Editing a nanobody against a diatom fibronectin type-III domain

The target was a fibronectin type-III domain-containing protein from Attheya septentrionalis.

Target sequence: MASLPAAPKLDFIGATETEITVDFMPTAAVHSYELEWKQYPQSWASDAQRCIFKTSDVGATKKIRANATELDPGMTYTIRVVCKDGSGNRGKPGPDLIIDTEAVSCTPKPSCIIL

Starting nanobody, numbered sequentially along the chain rather than by an antibody scheme: QVQLVETGGGLVQAGGSLRLSCVASGGLSSNIIVGWFRQAPGKERDFVAGIRLSNDRLYYQDSVKGRFTISRDNAKNTVYLQMNSLKPEDTAVYYCKAEIVPTKSGTYGSEVWGRGTLVTVSS

Predicted starting complex, target first:
């Protein structure tokens, strides 16, 4: 347990109807990161969704950008990151980040929508 | 920069009522969810109720629906938890939590906890 550092805090980058984008500074000596998300105020013990990034794949020295995907529009999500070692042990999760997804858009923006 | 202080805990008999207060120094912005959580001895801290300050959306754990009511008074920078029909299983330390909901890119999420207030429900 003491071998894993505290997970970094998340920086909010942006949200759409179905995605939330965050970044964070990686922590040294971490095999992989697990981005976890759930709808507020569900328990983390329930089926939170997650995505795993190996440090070898994303780098150890520059900000890591990550997406929580396949989200429901107009919902409030809680997101956090967890550090993991090569044996799959989880460190203490980082602080919660709470972000709303955009509601389903009814705004007419033809130039943006066509793209 | 927001500091939270809970008050209103105490000893009450089953079936009784208590009103908890969470006073926020430094004010409450609209970009905050304020929640109440509780921790019984030997258990993890569990969500109880929450209020989104931008639109007054309310959240309740199923076990407290109909018995507990969360509300707020912006003039006093205070969020309340009215607890009615209390049961011995409601015994816990109750914590207030404020969570910032960032709306601009490049903003970090933030959370602040109060120190907690003990609620004991005797049969």
């Amino acid at each position: 347990m003491a071998s894993l550092p505290a997970a970094p805090k998340l920086d909010f980058i942006g949200a759409t109807e179905t995605e939330i984008t965050v970044d964070f500074m990686p922590t040294a000596a971490v095999h992989s990161y697990e981005l976890e998300w759930k709808q507020y105020p569900q328990s983390w013990a329930s089926d939170a969704q997650r995505c795993i990034f190996k440090t070898s794949d994303v780098g150890a020295t520059k900000k890591i950008r990550a997406n929580a995907t396949e989200l429901d529009p107009g919902m409030t999500y809680t997101i956090r990151v967890v550090c993991k070692d090569g044996s799959g042990n989880r460190g203490k999760p980082g602080p919660d980040l709470i972000i709303d997804t955009e509601a389903v858009s009814c705004t007419p923006k033809p130039s943006c929508i066509i793209l | 920069q927001v500091q939270l202080v809970e008050t209103g805990g105490g000893l009450v008999q089953a079936g009784g009522s208590l009103r908890l207060s969470c006073v926020a120094s430094g004010g409450l912005s609209s970009n905050i969810i304020v929640g109440w959580f509780r921790q019984a001895p030997g258990k993890e801290r569990d969500f109880v109720a929450g209020i989104r300050l931008s639109n007054d959306r309310l959240y309740y754990q199923d076990s407290v629906k109909g018995r507990f009511t969360i509300s707020r008074d912006n003039a006093k920078n205070t969020v309340y938890l009215q607890m009615n029909s209390l049961k011995p299983e409601d015994t816990a330390v109750y914590y207030c939590k404020a969570e910032i909901v960032p709306t601009k890119s490049g903003t970090y999420g933030s959370e602040v906890w109060g120190r907690g207030t003990l609620v004991t429900v005797s049969s």

All structures and binding effects described here, however plausible, were computed and not measured.

Carrying Y108E in CDR3, the binder was predicted to be about as strong as the starting design. Its Tyr108 had rested against the target's Lys9, Leu10 and Asp11. The glutamate formed a salt bridge with Lys9 but brought a negative charge close to Asp11, and binder Thr107 lost its backbone hydrogen bond to that aspartate. Gain and loss may have cancelled, and the starting sequence remained the working design.

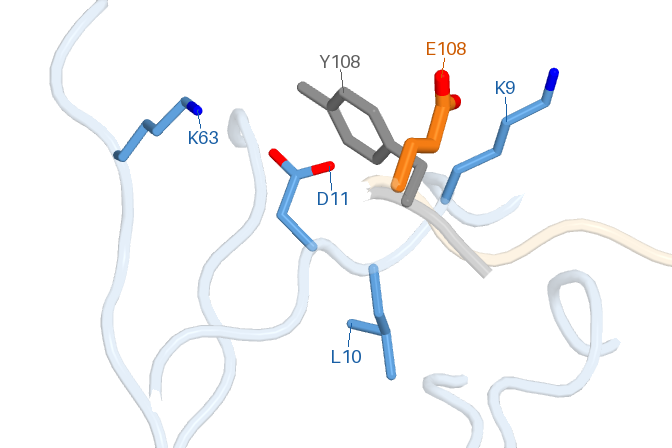
Y108E, with the old side chain in gray, the new one in orange, and target Lys9, Leu10, Asp11 and Lys63 in blue. Each close-up shows one of several predicted models, with close polar atoms joined by dashes; some don't hold up in repeat predictions, and the text doesn't count them.

With G106L, the binder was expected to bind less avidly than the working design. Gly106 in CDR3 had formed a backbone hydrogen bond with the target's Phe12, whereas leucine made no lasting contact. The neighbouring Ser105 and Thr107 also lost their bonds to target Ile13 and Asp11. Glycine can adopt backbone angles that other residues resist, which probably helped the loop follow this strand.

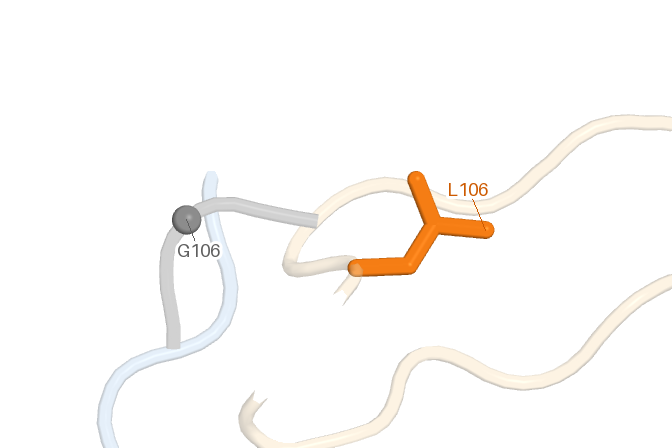
G106L, with the old binder laid onto the new pose and no target residue close enough to be drawn.

The predicted effect of Y59S, E99F and Y108F together was far worse binding. Tyr59 in CDR2 had lain against the target's Tyr40 and Pro41, Glu99 in CDR3 against Ile98, and Tyr108 along Lys9 to Asp11. This mutant could not be placed reliably on the target, so there were no new contacts to compare, and no single edit could be blamed.

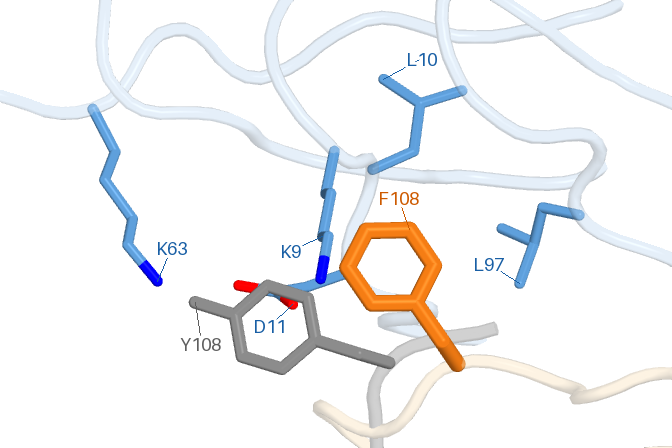
Y108F, shown with target Lys9, Leu10, Asp11, Lys63 and Leu97.

Carrying I32Y in CDR1, the binder was predicted to be stronger, and this mutant became the working design. Neither isoleucine nor tyrosine touched the target consistently. Elsewhere, binder Val101 gained contact with target Ile99, while binder Thr107 lost its bond to target Asp11. The tyrosine may have influenced how CDR3 sat, but the contacts did not explain the gain.

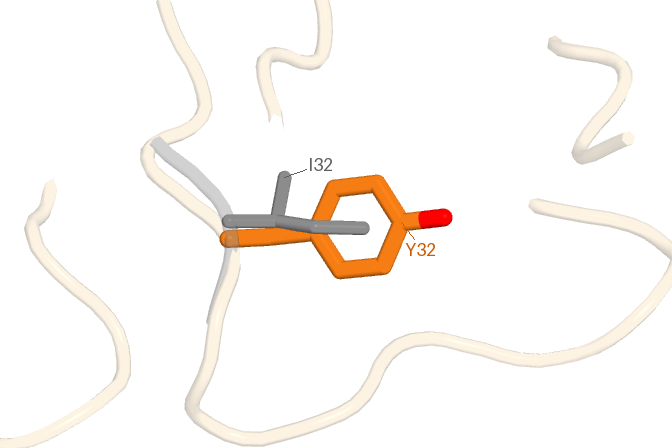
I32Y, with no target residue close enough to be drawn.

With K104P, the binder was expected to bind far less avidly. Lys104 in CDR3 had only brushed the target's Phe12, yet the mutant had no dependable binding position. Proline restricts the backbone and lacks an amide hydrogen, so the likelier cause was a change in loop shape rather than the loss of so faint a contact.

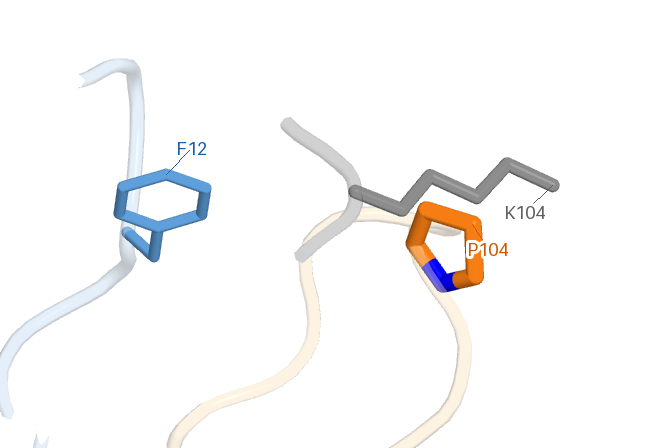
K104P beside target Phe12, with the mutant laid onto the earlier design's pose.

In a word, the prediction for V101I was worse. Val101 in CDR3 had met both Ile98 and Ile99 of the target, but the larger isoleucine kept only Ile98, and binder Ile33 lost touch with that residue. New hydrogen bonds from binder Arg52 to target Thr76 and from binder Thr107 to target Asp11 did not compensate. The extra carbon may have disturbed a close hydrophobic fit.

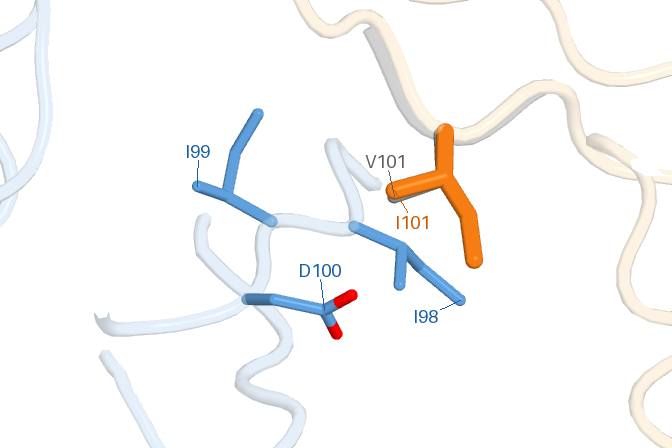
V101I, shown with target Ile98, Ile99 and Asp100.

Carrying Y108P, the binder was predicted to be little different from the working design, which was retained. Tyr108 had covered the target's Lys9, Leu10 and Asp11, here also hydrogen bonding to Asp11, and proline only skimmed them. Binder Val101 lost target Ile99, but binder Gly109 gained a backbone bond with target Leu10, and binder Glu111 settled against target Pro95. As with Y108E, the aromatic ring appeared replaceable.

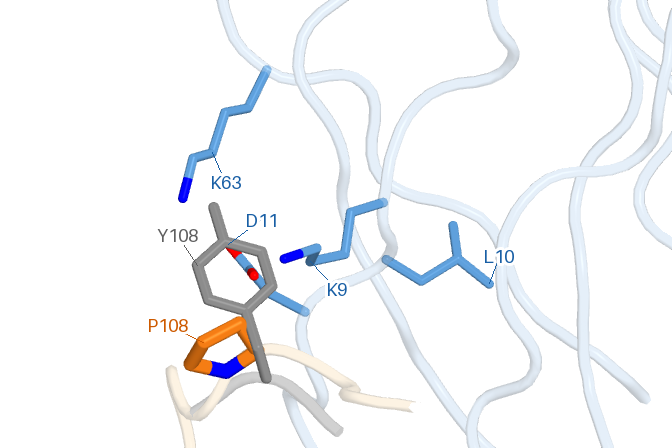
Y108P, shown with target Lys9, Leu10, Asp11 and Lys63.

With S105N, the binder was expected to hold the target less tightly. Ser105 in CDR3 had nestled against the target's Ile13 and hydrogen bonded to its backbone, whereas asparagine merely grazed Phe12. Binder Thr107, Pro102 and Ile33 also lost their hold on target Phe12, Leu97 and Ile98, respectively. The longer side chain probably could not bond where the small hydroxyl had, unsettling the loop.

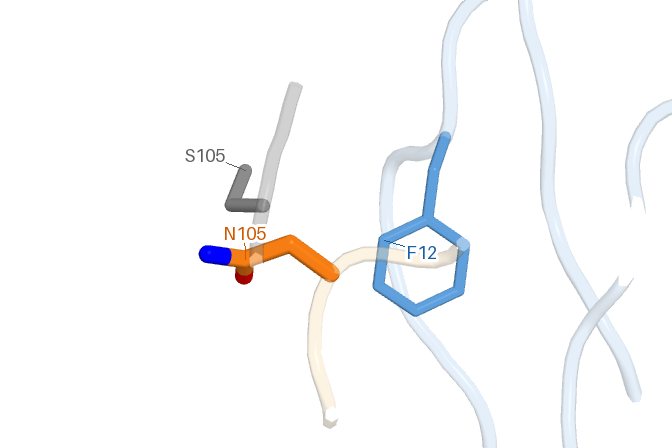
S105N beside target Phe12, with the old binder laid onto the new pose.

Taken together, the CDR3 edits I100R, P102A and Y108G were predicted to improve binding, and this mutant became the working design. Ile100 had only skirted the target's Ile98, but Arg100 bonded to it backbone to backbone. Ala102 did the same, keeping the proline's contacts with target Phe12 and Leu97 though not Ile99. Gly108 gave up the tyrosine's contacts for a light touch, while binder Gly109 and Ser110 gained backbone bonds with target Leu10 and Asp96. Binder Glu99 came against target Asp96, and binder Val101 and Ser105 lost side-chain contact with target Ile99 and Ile13.

The loop had thus traded some side-chain contact for backbone pairing. Alanine supplies an amide hydrogen that proline lacks, and glycine adds flexibility, so both may have helped, but none of these edits was tested alone.

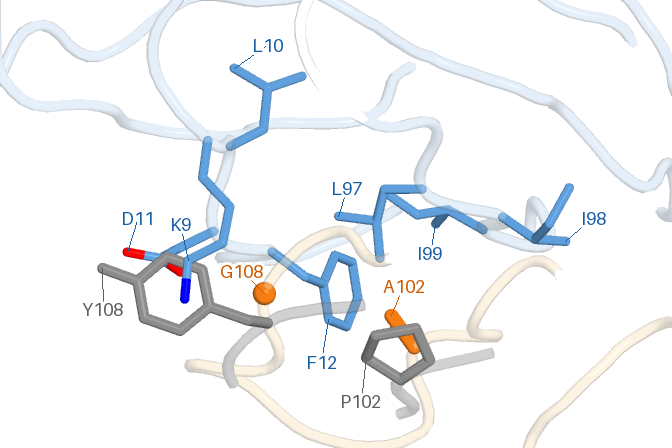
P102A and Y108G, shown with target Lys9 to Phe12 and Leu97 to Ile99.

Carrying T107P, the binder was predicted to be weaker than the new working design. Thr107 in CDR3 had shared a backbone hydrogen bond with the target's Phe12, and proline, which cannot donate one, made no persistent contact. The binder moved, gaining contacts with target Met75, Thr76 and Ile99 but losing others, including the salt bridge from its Lys97 to target Asp96. The bond to Phe12 probably helped hold the loop in register.

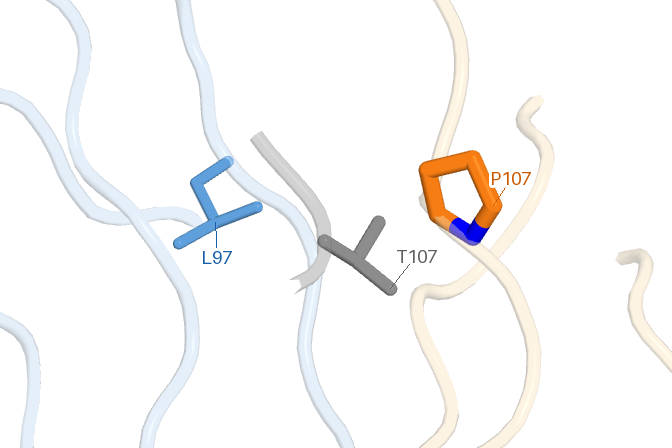
T107P, shown with target Leu97.

With K104P, now made in this working design, the binder was again expected to bind far less avidly. The proline pressed against the target's Phe12 more closely than lysine had, and binder Arg57 reached target Gly74 and Met75. However, binder Ile33 left target Ile98, and binder Lys97 and Glu99 both left target Asp96. A local gain had apparently come at the price of distorting the wider interface.

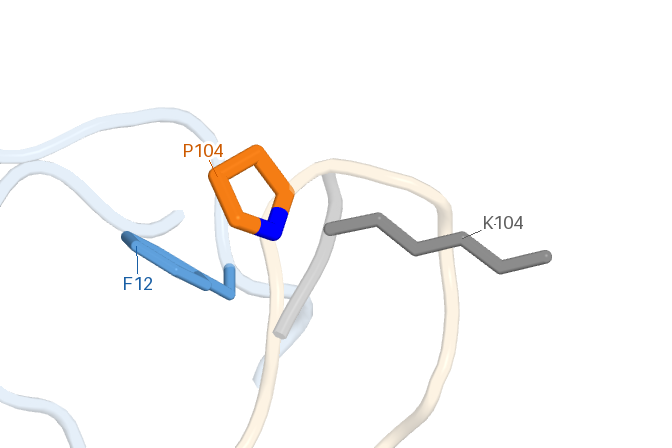
K104P, shown with target Phe12.

In a word, the prediction for S110Y was neutral, and the working design stayed as it was. Serine and tyrosine at this CDR3 position made the same backbone hydrogen bond with the target's Asp96. That bond needed no particular side chain, and the ring found no additional partner.

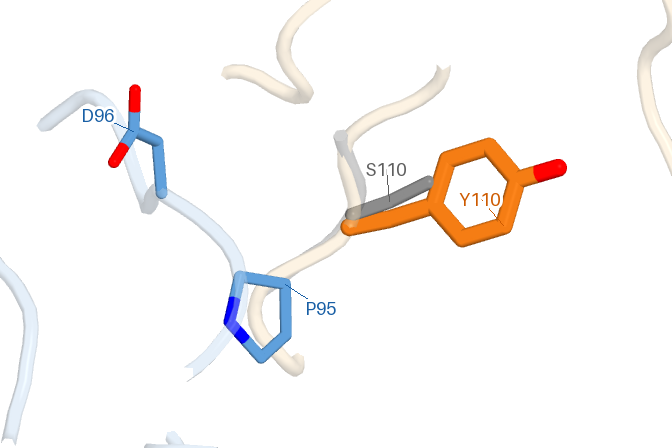
S110Y, shown with target Pro95 and Asp96.

Carrying R52K and R57K in CDR2 along with T107P, the binder was predicted to be much weaker. Lys52 kept the arginine's hydrogen bond to target Thr76 and salt bridge with target Asp100, while position 57 exchanged a faint contact with Thr76 for equally faint ones with Gly74 and Met75. Pro107 again lost the bond to target Phe12, and the binder shifted, breaking contacts with target Asp96 and Ile98. The drop exceeded that for T107P alone, so the lysines may have added to it, although their contacts did not show how.

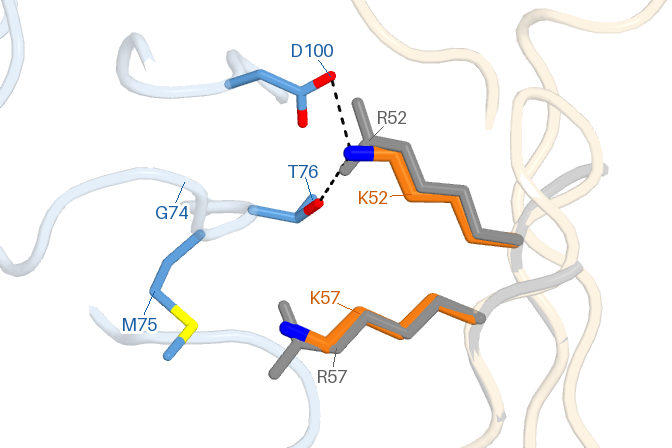
R52K and R57K with target Gly74, Met75, Thr76 and Asp100, the old binder laid onto the new pose.

With G35M, the binder was expected to grip the target far less well. Gly35 in CDR1 had lain just within reach of the target's Tyr40. Methionine made fuller contact with that ring, but the binder was displaced: its Phe47 lost Tyr40, its Ile33 lost target Ile98, and its Lys97 lost target Asp96. The absence of a side chain had probably left room that the tyrosine needed.

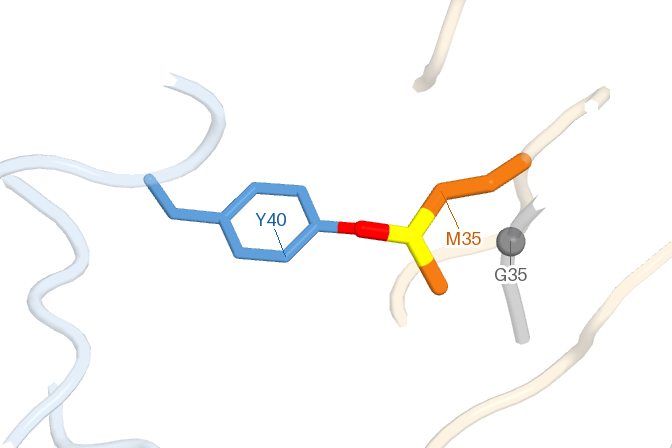
G35M, shown with target Tyr40.

The predicted effect of G50V, R52L and E111R together was far worse binding. In CDR2, Val50 leaned on the target's Tyr40, which glycine had scarcely met, and Leu52 gave up the arginine's bonds to target Thr76 and Asp100. In CDR3, Glu111 had touched target Pro95 and bonded to the backbone of Asp96 despite their like charges. Arg111, though opposite in charge, made no stable contact. The binder changed position, and its Phe47 and Tyr59 lost Tyr40. Crowding and lost polar bonds were both plausible causes, but could not be separated.

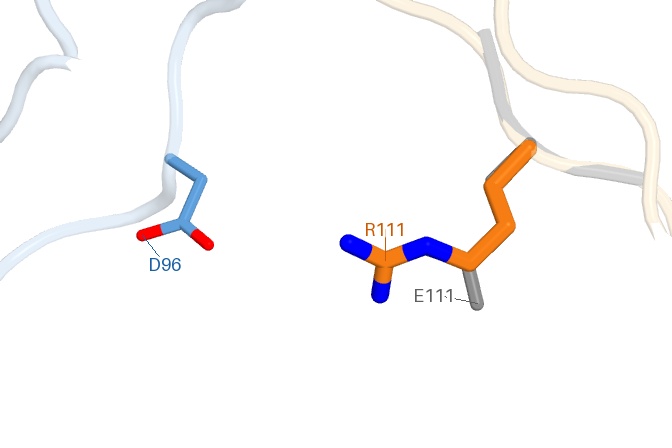
E111R beside target Asp96, with the old binder laid onto the new pose.

Carrying R52F alone, the binder was predicted to be much weaker. Phenylalanine lay against the target's Tyr40 and Thr76 but could make neither the arginine's hydrogen bond to Thr76 nor its salt bridge with Asp100. Binder Ser105 regained contact with target Ile13, and no other losses appeared. This suggested that the polar bonds were worth much more than the added hydrophobic contact.

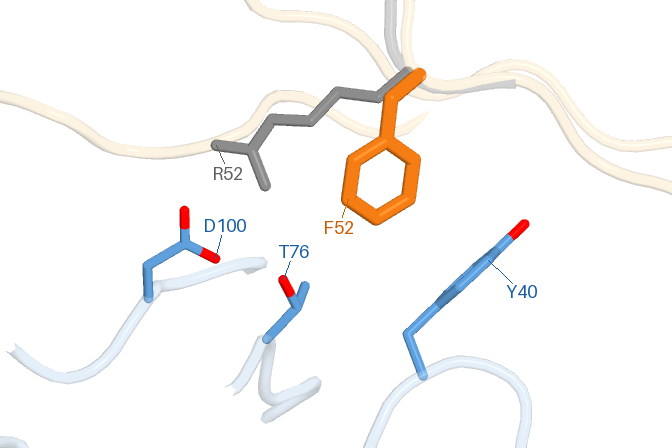
R52F, shown with target Tyr40, Thr76 and Asp100.

With T107K, the binder was expected to bind far less avidly. Lysine reached the target's Asp11 but formed no salt bridge, and the backbone bond to target Phe12 disappeared. Binder Arg100 and Ile33 lost their links to target Ile98, and binder Glu99 left target Asp96. Because lysine has an amide hydrogen, proline's lack of one could not be the whole explanation at this position. Threonine's branched side chain, which favors an extended backbone, may have mattered too.

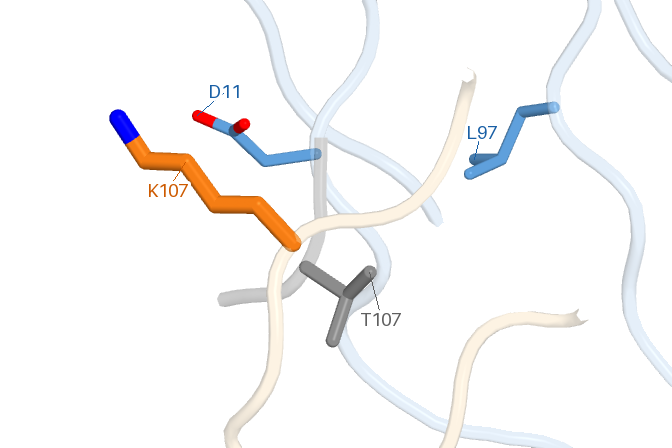
T107K, shown with target Asp11 and Leu97.

The best design overall carried I32Y, I100R, P102A and Y108G. Its interface was modelled with confidence, and it was predicted to bind far better than the starting nanobody.

Final sequence: QVQLVETGGGLVQAGGSLRLSCVASGGLSSNYIVGWFRQAPGKERDFVAGIRLSNDRLYYQDSVKGRFTISRDNAKNTVYLQMNSLKPEDTAVYYCKAERVATKSGTGGSEVWGRGTLVTVSS

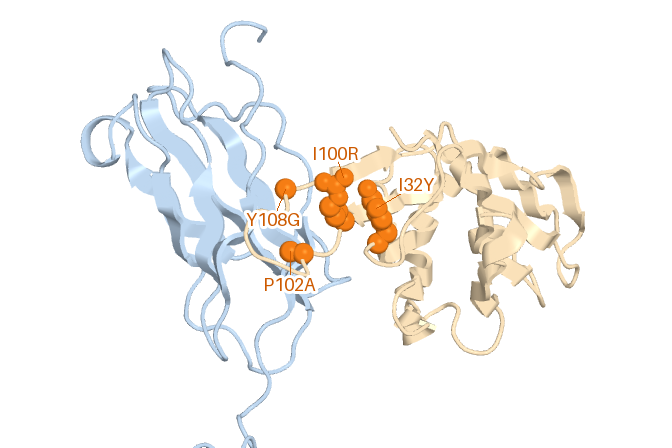
The final complex, with the target in pale blue, the binder in pale orange, and side chains that differ from the start as orange spheres.

Above all, the predictions favored a CDR3 that paired its backbone with two stretches of the target. Binder Gly106, Thr107 and Gly109 bonded to target Phe12 and Leu10, with the small Ser105 bonding to Ile13, while binder Arg100, Ala102 and Ser110 bonded to target Ile98 and Asp96. Compact residues suited positions 101, 102, 105, 106 and 107, whereas 108 and 110 tolerated very different side chains. Tyrosine was preferred to isoleucine at 32, for reasons that remained unclear.

Around this pairing, the favored designs set hydrophobic side chains from binder Ile33, Phe47 and Tyr59 against the target's Tyr40 and Pro41, and from Ile33 and Val101 against its Ile98. They met the target's Asp100 and Asp96 with the positive charges of binder Arg52 and Lys97. The predictions argued against proline at 104 or 107, lysine at 107, larger residues at 101, 105 and 106, a hydrophobic replacement for Arg52, and bulk beside target Tyr40 at position 35 and possibly 50.